The target is a methylated-DNA--[protein]-cysteine S-methyltransferase from Halobacteria: MDEPFSVDVPGGSLTIDGAFLDASPDEVRDQAADYAAGERTSFDAAVAYPDSFTGEVMRAIAAIPYGETRTYGDLAADLGTSPIAVGGGCGRNPVPLVVPCHRVVGADGLTGFSGDGGLDQKRALLEHEGALPADGA

The starting binder is a 114-residue nanobody, numbered here sequentially along its chain: QVQLVESGGGLVQAGGSLRLSCAASGSILSINDIGWYRQAPGKQRELVAAIFTDGYTIYADSVKGRFTLSRDNAKNTVYLQMNSLKPEDTAVYYCNVLGSNNYWGQGTQVTVSS

Modelled complex:
């Protein structure tokens, strides 16, 4: 059984499964602190992507730059699959933040999984990155 | 050689239930994420449900609450339990490795009469 660990980021803590990273919990926590302070936009931790559909989704997510978002539909088109399958892959991401599933959004707004804090934390992360679309304007 | 075989389809009245089975030789079902798809006449094949290797499941909005996926590793089988069936559920149902074009079988016909 892999032992997950927590990092503190905008919106609360996130649980990360270290079995999928080539980095210690302390290294990831230090990077998360830098991210939360606005000093880091990406993580230096190699991801052991599963050899599965989830891994394909994670690789596509990993390509989304800090401060940008993509829709489930856009990723589905790139992967040749459906938006609900992309949502499932996002939900099974064992290393949120490092593989930035919070950057995947619905066409109608924030939907899907984003760490332990749900949609409120997803919003906080996107606000932190300056990626949240303007409200109702 | 790996082949996924669907079974369990048939004719059923609206409101009825069917259980579809997806069977394979080897370990393909236990080590892969598995999707159930359907294709109605004149429509594109759509994903209706998927089960991930850890047992996590997803469902299309059109079937959520009515369909349930499960995996029985001892029998090397994935099941789709379909309850409260509607005429719009009429389709050929297929299972496959999620995201793959490699393992399409013949499918199993589900027909829901009003």
């Amino acid at each position: 059984m892999d032992e997950p660990f927590s990092v503190d980021v905008p919106g609360g803590s996130l649980t990360i499964d270290g079995a999928f990273l080539d980095a210690s919990p302390d290294e990831v926590r230090d990077q998360a602190a830098d991210y939360a302070a606005g000093e880091r936009t990406s993580f230096d931790a190699a991801v052991a992507y599963p050899d599965s559909f989830t891994g394909e989704v994670m690789r596509a997510i990993a390509a989304i730059p800090y401060g940008e978002t993509r829709t489930y539909g856009d990723l589905a088109a790139d992967l040749g699959t459906s938006p609900i399958a992309v949502g499932g892959g996002c939900g099974r991401n064992p290393v949120p933040l490092v593989v930035p599933c919070h950057r995947v959004v619905g066409a109608d707004g924030l939907t899907g999984f984003s760490g332990d804090g749900g949609l409120d934390q997803k919003r906080a992360l996107l606000e932190h990155e300056g990626a949240l679309p303007a409200d109702g304007a | 050689q790996v082949q996924l075989v669907e079974s369990g389809g048939g004719l059923v009245q609206a409101g009825g239930s069917l259980r579809l089975s997806c069977a394979a030789s080897g370990s393909i079902l236990s080590i892969n994420d598995i999707g159930w798809y359907r294709q109605a006449p004149g429509k594109q094949r759509e994903l209706v449900a998927a089960i991930f290797t850890d047992g996590y499941t997803i469902y299309a909005d059109s079937v959520k609450g009515r369909f349930t996926l499960s995996r029985d590793n001892a029998k090397n089988t994935v099941y789709l339990q379909m309850n409260s069936l509607k005429p719009e559920d009429t389709a050929v149902y297929y299972c496959n490795v999620l995201g793959s074009n490699n393992y399409w079988g013949q499918g199993t016909q589900v027909t829901v009469s009003s």

The site on the target is mostly helical. It offers the aromatic ring of F53, a hydrophobic patch at I84 and A85, a glycine pair at G88 and G89, and the positive charge of R92. The nanobody's framework residue L47 covers the hydrophobic patch, while its L98, in CDR3, leans on target F53. From CDR2, binder residues F52, D54, Y56 and I58 gather around the glycines and the arginine.

All structures and binding outcomes here are a model's predictions about the interface, not measurements. Each candidate is built from the current lead, initially the starting design, and every mutation is in the binder.

Here is the call for Y56S/I58W: predicted binding is sharply down. In the lead, binder Y56 rests against target R92 and binder I58 against target G88. The candidate has no reliable docked position, so its contacts are unknown. Serine may leave the arginine uncovered, and tryptophan may crowd the helix.

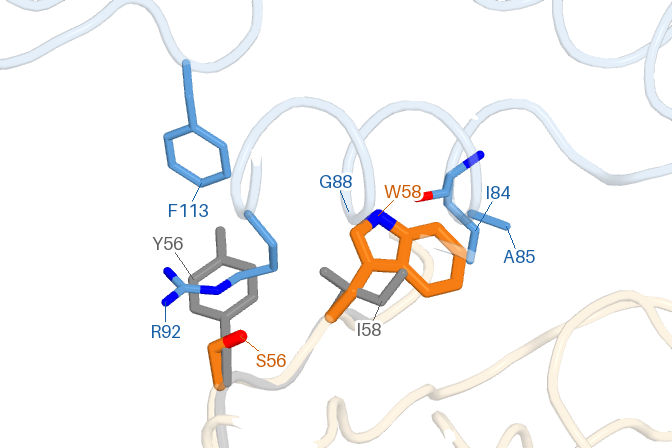
Y56S/I58W is overlaid on the lead's pose near target G88 and R92, with old side chains gray, new ones orange and target residues blue. These views use one predicted model apiece and draw its polar contacts as dashes; the text follows the consensus of the predictions, so the two can differ.

Modeled next is D54W/Y56W/L98Y, and it appears to impair binding severely. It gives up the salt bridge from binder D54 to target R92 and enlarges the side chains facing target R92 and F53. The model cannot place the result with confidence, which could reflect lost charge pairing, excess bulk or both.

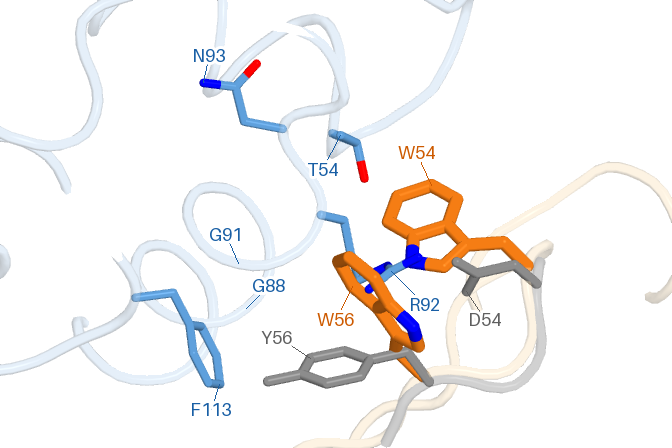
D54W and Y56W are superimposed on the lead's pose beside target R92 and N93.

Against the current lead, Y56V/I58R likely loses heavily on predicted binding. Valine offers target R92 less surface than tyrosine did, and the isoleucine over target G88 becomes a positive residue near an already positive one. No dependable pose emerges, so repulsion is only a possibility.

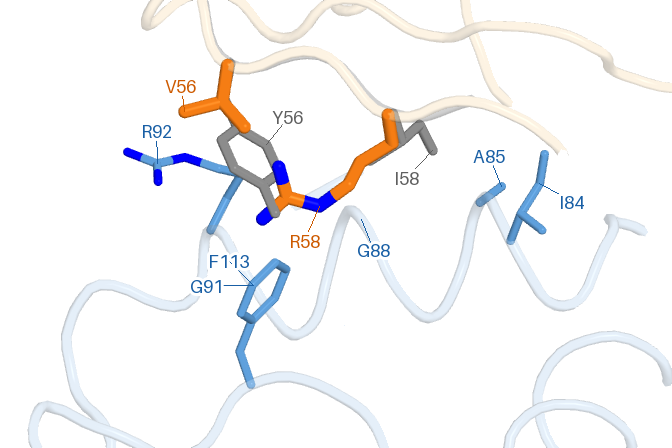
Y56V/I58R is laid onto the lead's pose near target I84, G88 and R92.

The call for F52M/L98D is that predicted binding is down. Binder F52 lies across target G88, G89 and R92, where the glycines let a flat ring approach the backbone. Flexible methionine may fit less snugly, and aspartate is a poor chemical substitute for leucine against target F53. The new arrangement is uncertain.

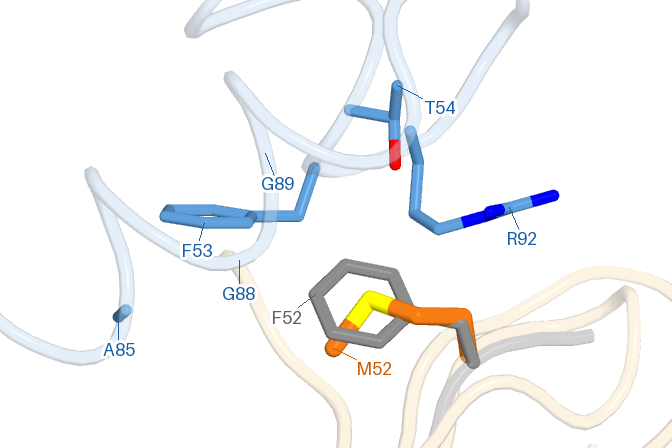
F52M is shown in the lead's pose by target G88, G89 and R92.

When D33I/L98I is modeled, it appears to weaken binding greatly. Binder D33, in CDR1, only grazes target S52, F53 and T54, and isoleucine there has no side-chain group for hydrogen bonding. At binder position 98, moving the branch closer to the backbone could spoil the fit against target F53. Without a trustworthy pose, neither explanation can be checked.

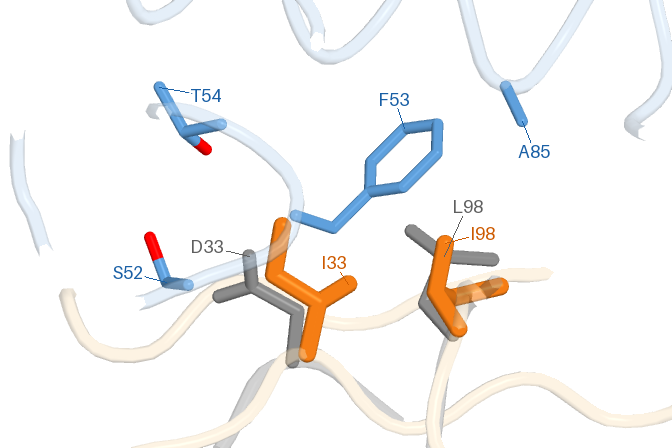
D33I/L98I is overlaid on the lead's pose around target S52, F53 and T54.

Compared with the current lead, D54G/L98R is expected to lose on binding by a wide margin. Glycine removes the charge partner of target R92, and arginine brings a charged group to the hydrophobic contact with target F53. Either could explain why the candidate finds no convincing placement.

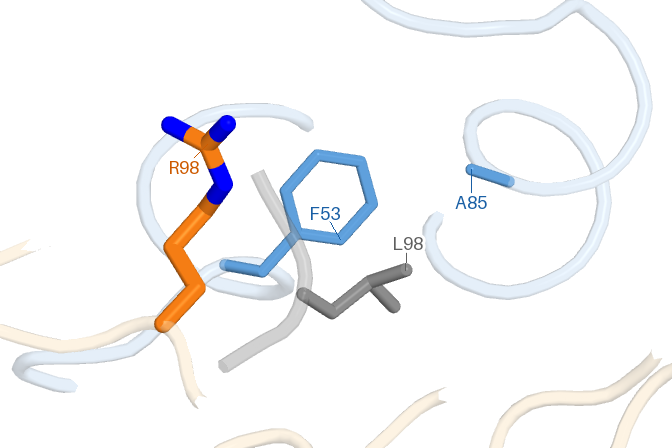
L98R is placed in the lead's pose next to target F53 and A85.

For Y56F/G99Q, the call is that predicted binding is up. Binder F56 rests on target R92 just as tyrosine did, suggesting that the hydroxyl is dispensable. Where binder G99 only brushed target F53, Q99 lies against target S52, F53 and E56. Binder F52 also gains contact with target F53. Neither mutation can be credited alone, and both carry forward into the new lead.

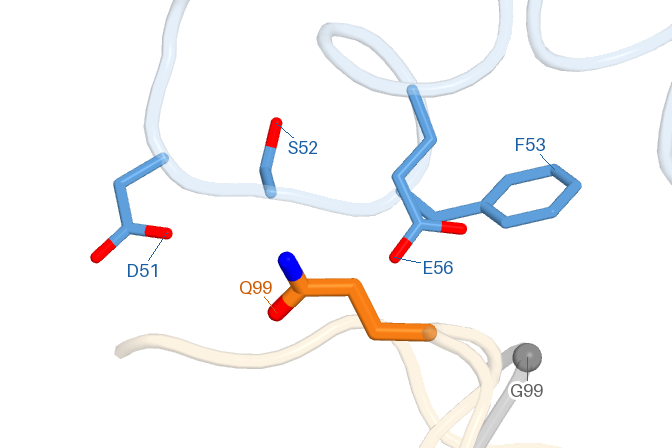
G99Q is shown with target D51, S52, F53 and E56.

The model next takes D54E/F56Y/L98G, which appears to impair binding badly. It lengthens the acid paired with target R92, restores the hydroxyl on the neighboring ring, and strips away the side chain touching target F53. That last loss is a plausible cause, although the pose is too uncertain to confirm it.

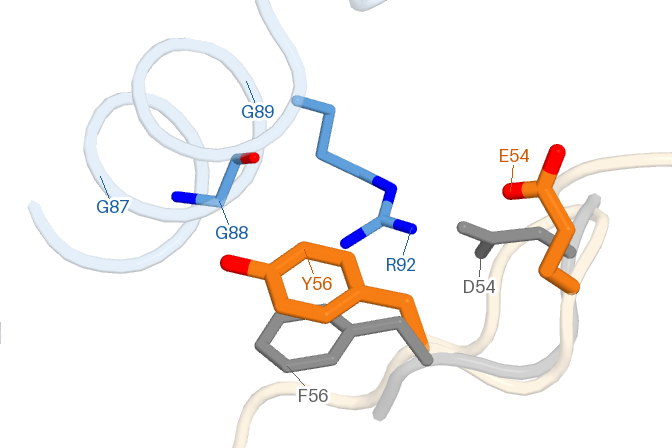
D54E and F56Y are superimposed on the lead's pose near target G88 and R92.

Against the current lead, I58M/L98F/Q99S likely falls far behind on predicted binding. In this lead, binder I58 sits on target I84 and A85, while binder L98 and Q99 both meet target F53. Methionine is more flexible, phenylalanine bulkier and serine shorter than the residues they replace. Any of them might disturb the fit, and no clear docking results.

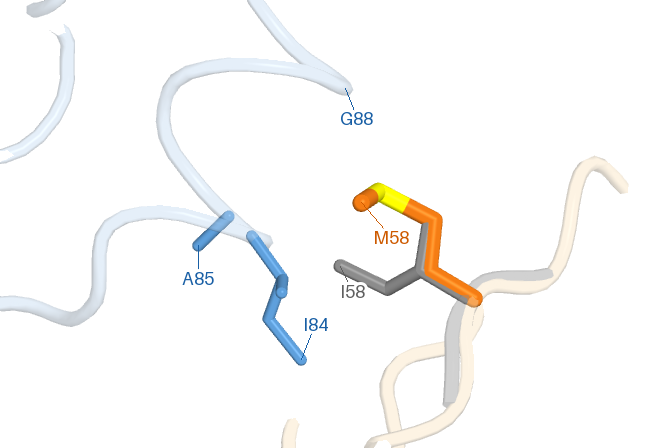
I58M is laid onto the lead's pose beside target I84, A85 and G88.

Here is the call for F56Y/L98F: computed binding is steeply down. The model cannot settle on a pose. Tyrosine at binder position 56 sat against target R92 in the starting design, so suspicion falls mainly on L98F. Its rigid ring may not fit where leucine meets target F53.

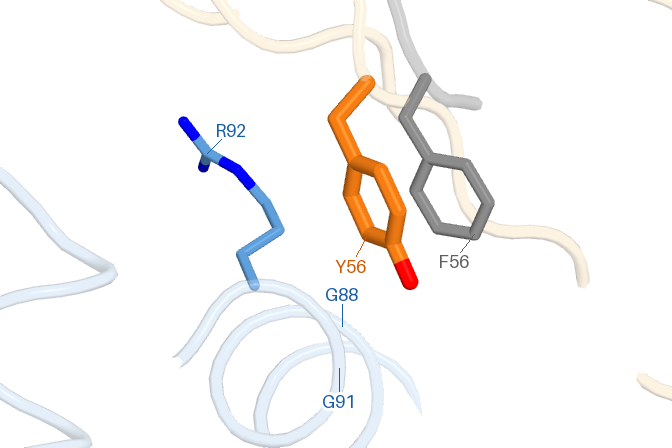
F56Y is shown with target G88, G91 and R92.

Modeled in this case is D33L/F52K/Q99N, and it appears to cost a great deal of binding. All three original residues touch target F53 in the lead, and binder F52 also spans target G88 and R92. Lysine trades that ring for a positive charge near the arginine, which looks unfavorable, though the new contacts cannot be assigned.

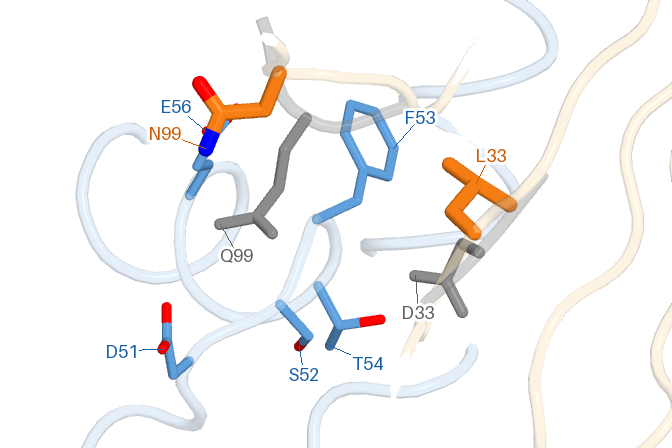
D33L and Q99N are overlaid on the lead's pose near target S52, F53 and E56.

Set against the current lead, D33E/I58V/Q99G likely wins on predicted binding by a wide margin. Binder E33 keeps aspartate's contact with target F53 and adds hydrogen bonds to the backbone of target F53 and T54, as well as to the T54 side chain. Its extra carbon seems to bring the carboxylate within reach of the start of that helix, where backbone NH groups typically welcome a negative charge.

Meanwhile, binder V58 only skims target I84 and G88, and binder G99 gives up glutamine's broader contact to merely brush target F53. Binder F52 regains target G89. The hydrogen bonds are the likeliest source of the gain, but no candidate isolates them. All three mutations carry forward.

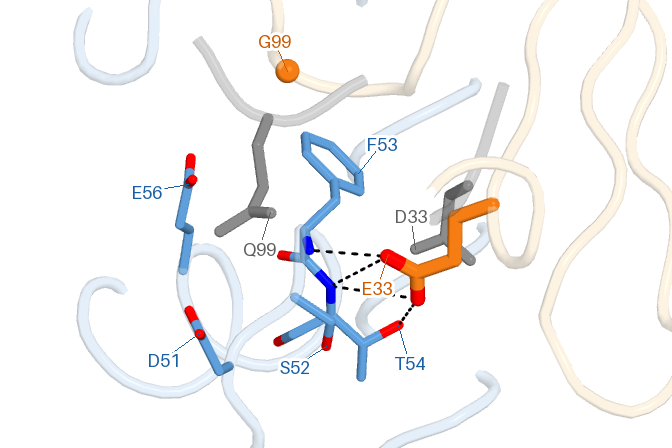
D33E and Q99G are shown around target S52, F53, T54 and E56.

The call on F52P/F56R is that predicted binding is far lower. Proline removes the aromatic ring spanning target F53, G88, G89 and R92, and may distort CDR2. Arginine replaces the other ring on target R92 with a like charge. Both are plausible reasons why no reliable pose appears.

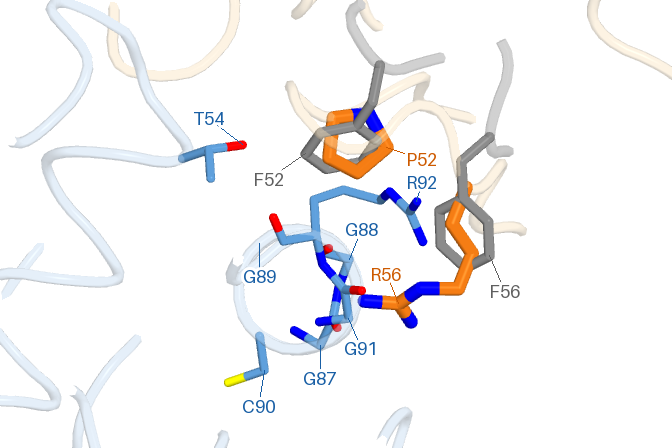
F52P/F56R is placed in the lead's pose by target G88, G89 and R92.

As modeled, F52Y/D54E/N101A appears to impair binding. Binder Y52 still touches target F53, G88 and R92, losing G89 but hydrogen bonding to the backbone of target A85. Binder E54 keeps the salt bridge, and binder F56 gains target G88. Binder A101 loses asparagine's faint touch on target G80. These contacts do not readily explain the decline.

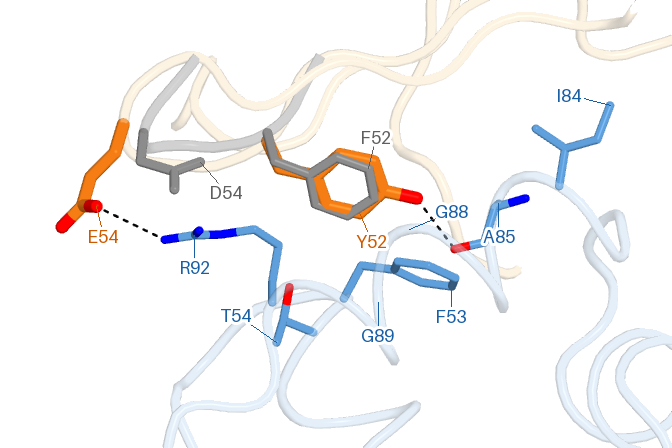
F52Y and D54E are shown with target F53, A85, G88 and R92.

Against the current lead, F52Q/F56W/V58Y is predicted to lose heavily on binding. Polar glutamine replaces the ring over the target's glycines, while larger aromatics arrive beside target R92 and I84. Lost packing and crowding could both contribute, but the candidate's placement is unresolved.

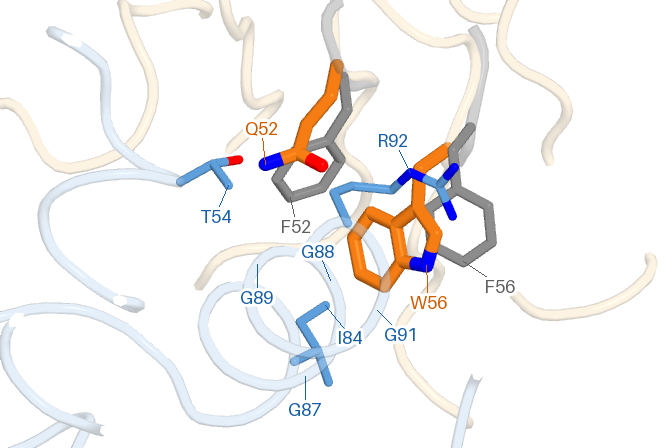
F52Q and F56W are superimposed on the lead's pose near target G88, G89 and R92.

The best design overall carries D33E/Y56F/I58V, with binder position 99 back at glycine. Its predicted binding is far better than the starting design's, and its modeled interface is moderately confident.

Its sequence is: QVQLVESGGGLVQAGGSLRLSCAASGSILSINEIGWYRQAPGKQRELVAAIFTDGFTVYADSVKGRFTLSRDNAKNTVYLQMNSLKPEDTAVYYCNVLGSNNYWGQGTQVTVSS

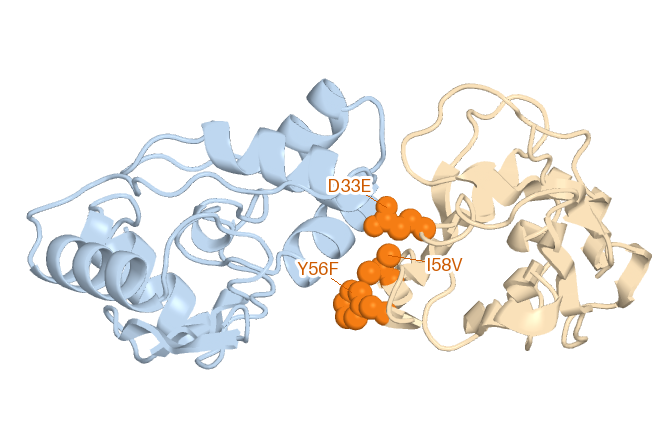
The final complex shows the target in pale blue and the binder in pale orange, with D33E, Y56F and I58V as orange spheres.

For this target, the predictions favor two acidic anchors with close hydrophobic packing around them. Binder E33 hydrogen bonds to target F53 and T54, and binder D54 pairs with target R92. Binder position 52 does best with phenylalanine over the target's glycines, and position 56 with a modest aromatic ring against the arginine. Binder L98 meets target F53, while binder L47, never varied, covers target S82, I84 and A85. Small residues suffice at binder positions 58 and 99.

The predictions disfavor every candidate that replaces binder F52, D54 or L98, puts a hydrophobic residue at position 33, or adds tryptophan or positive charge to CDR2. Because those mutations always come with others, they are warnings about combinations, and the cost of each alone remains an inference.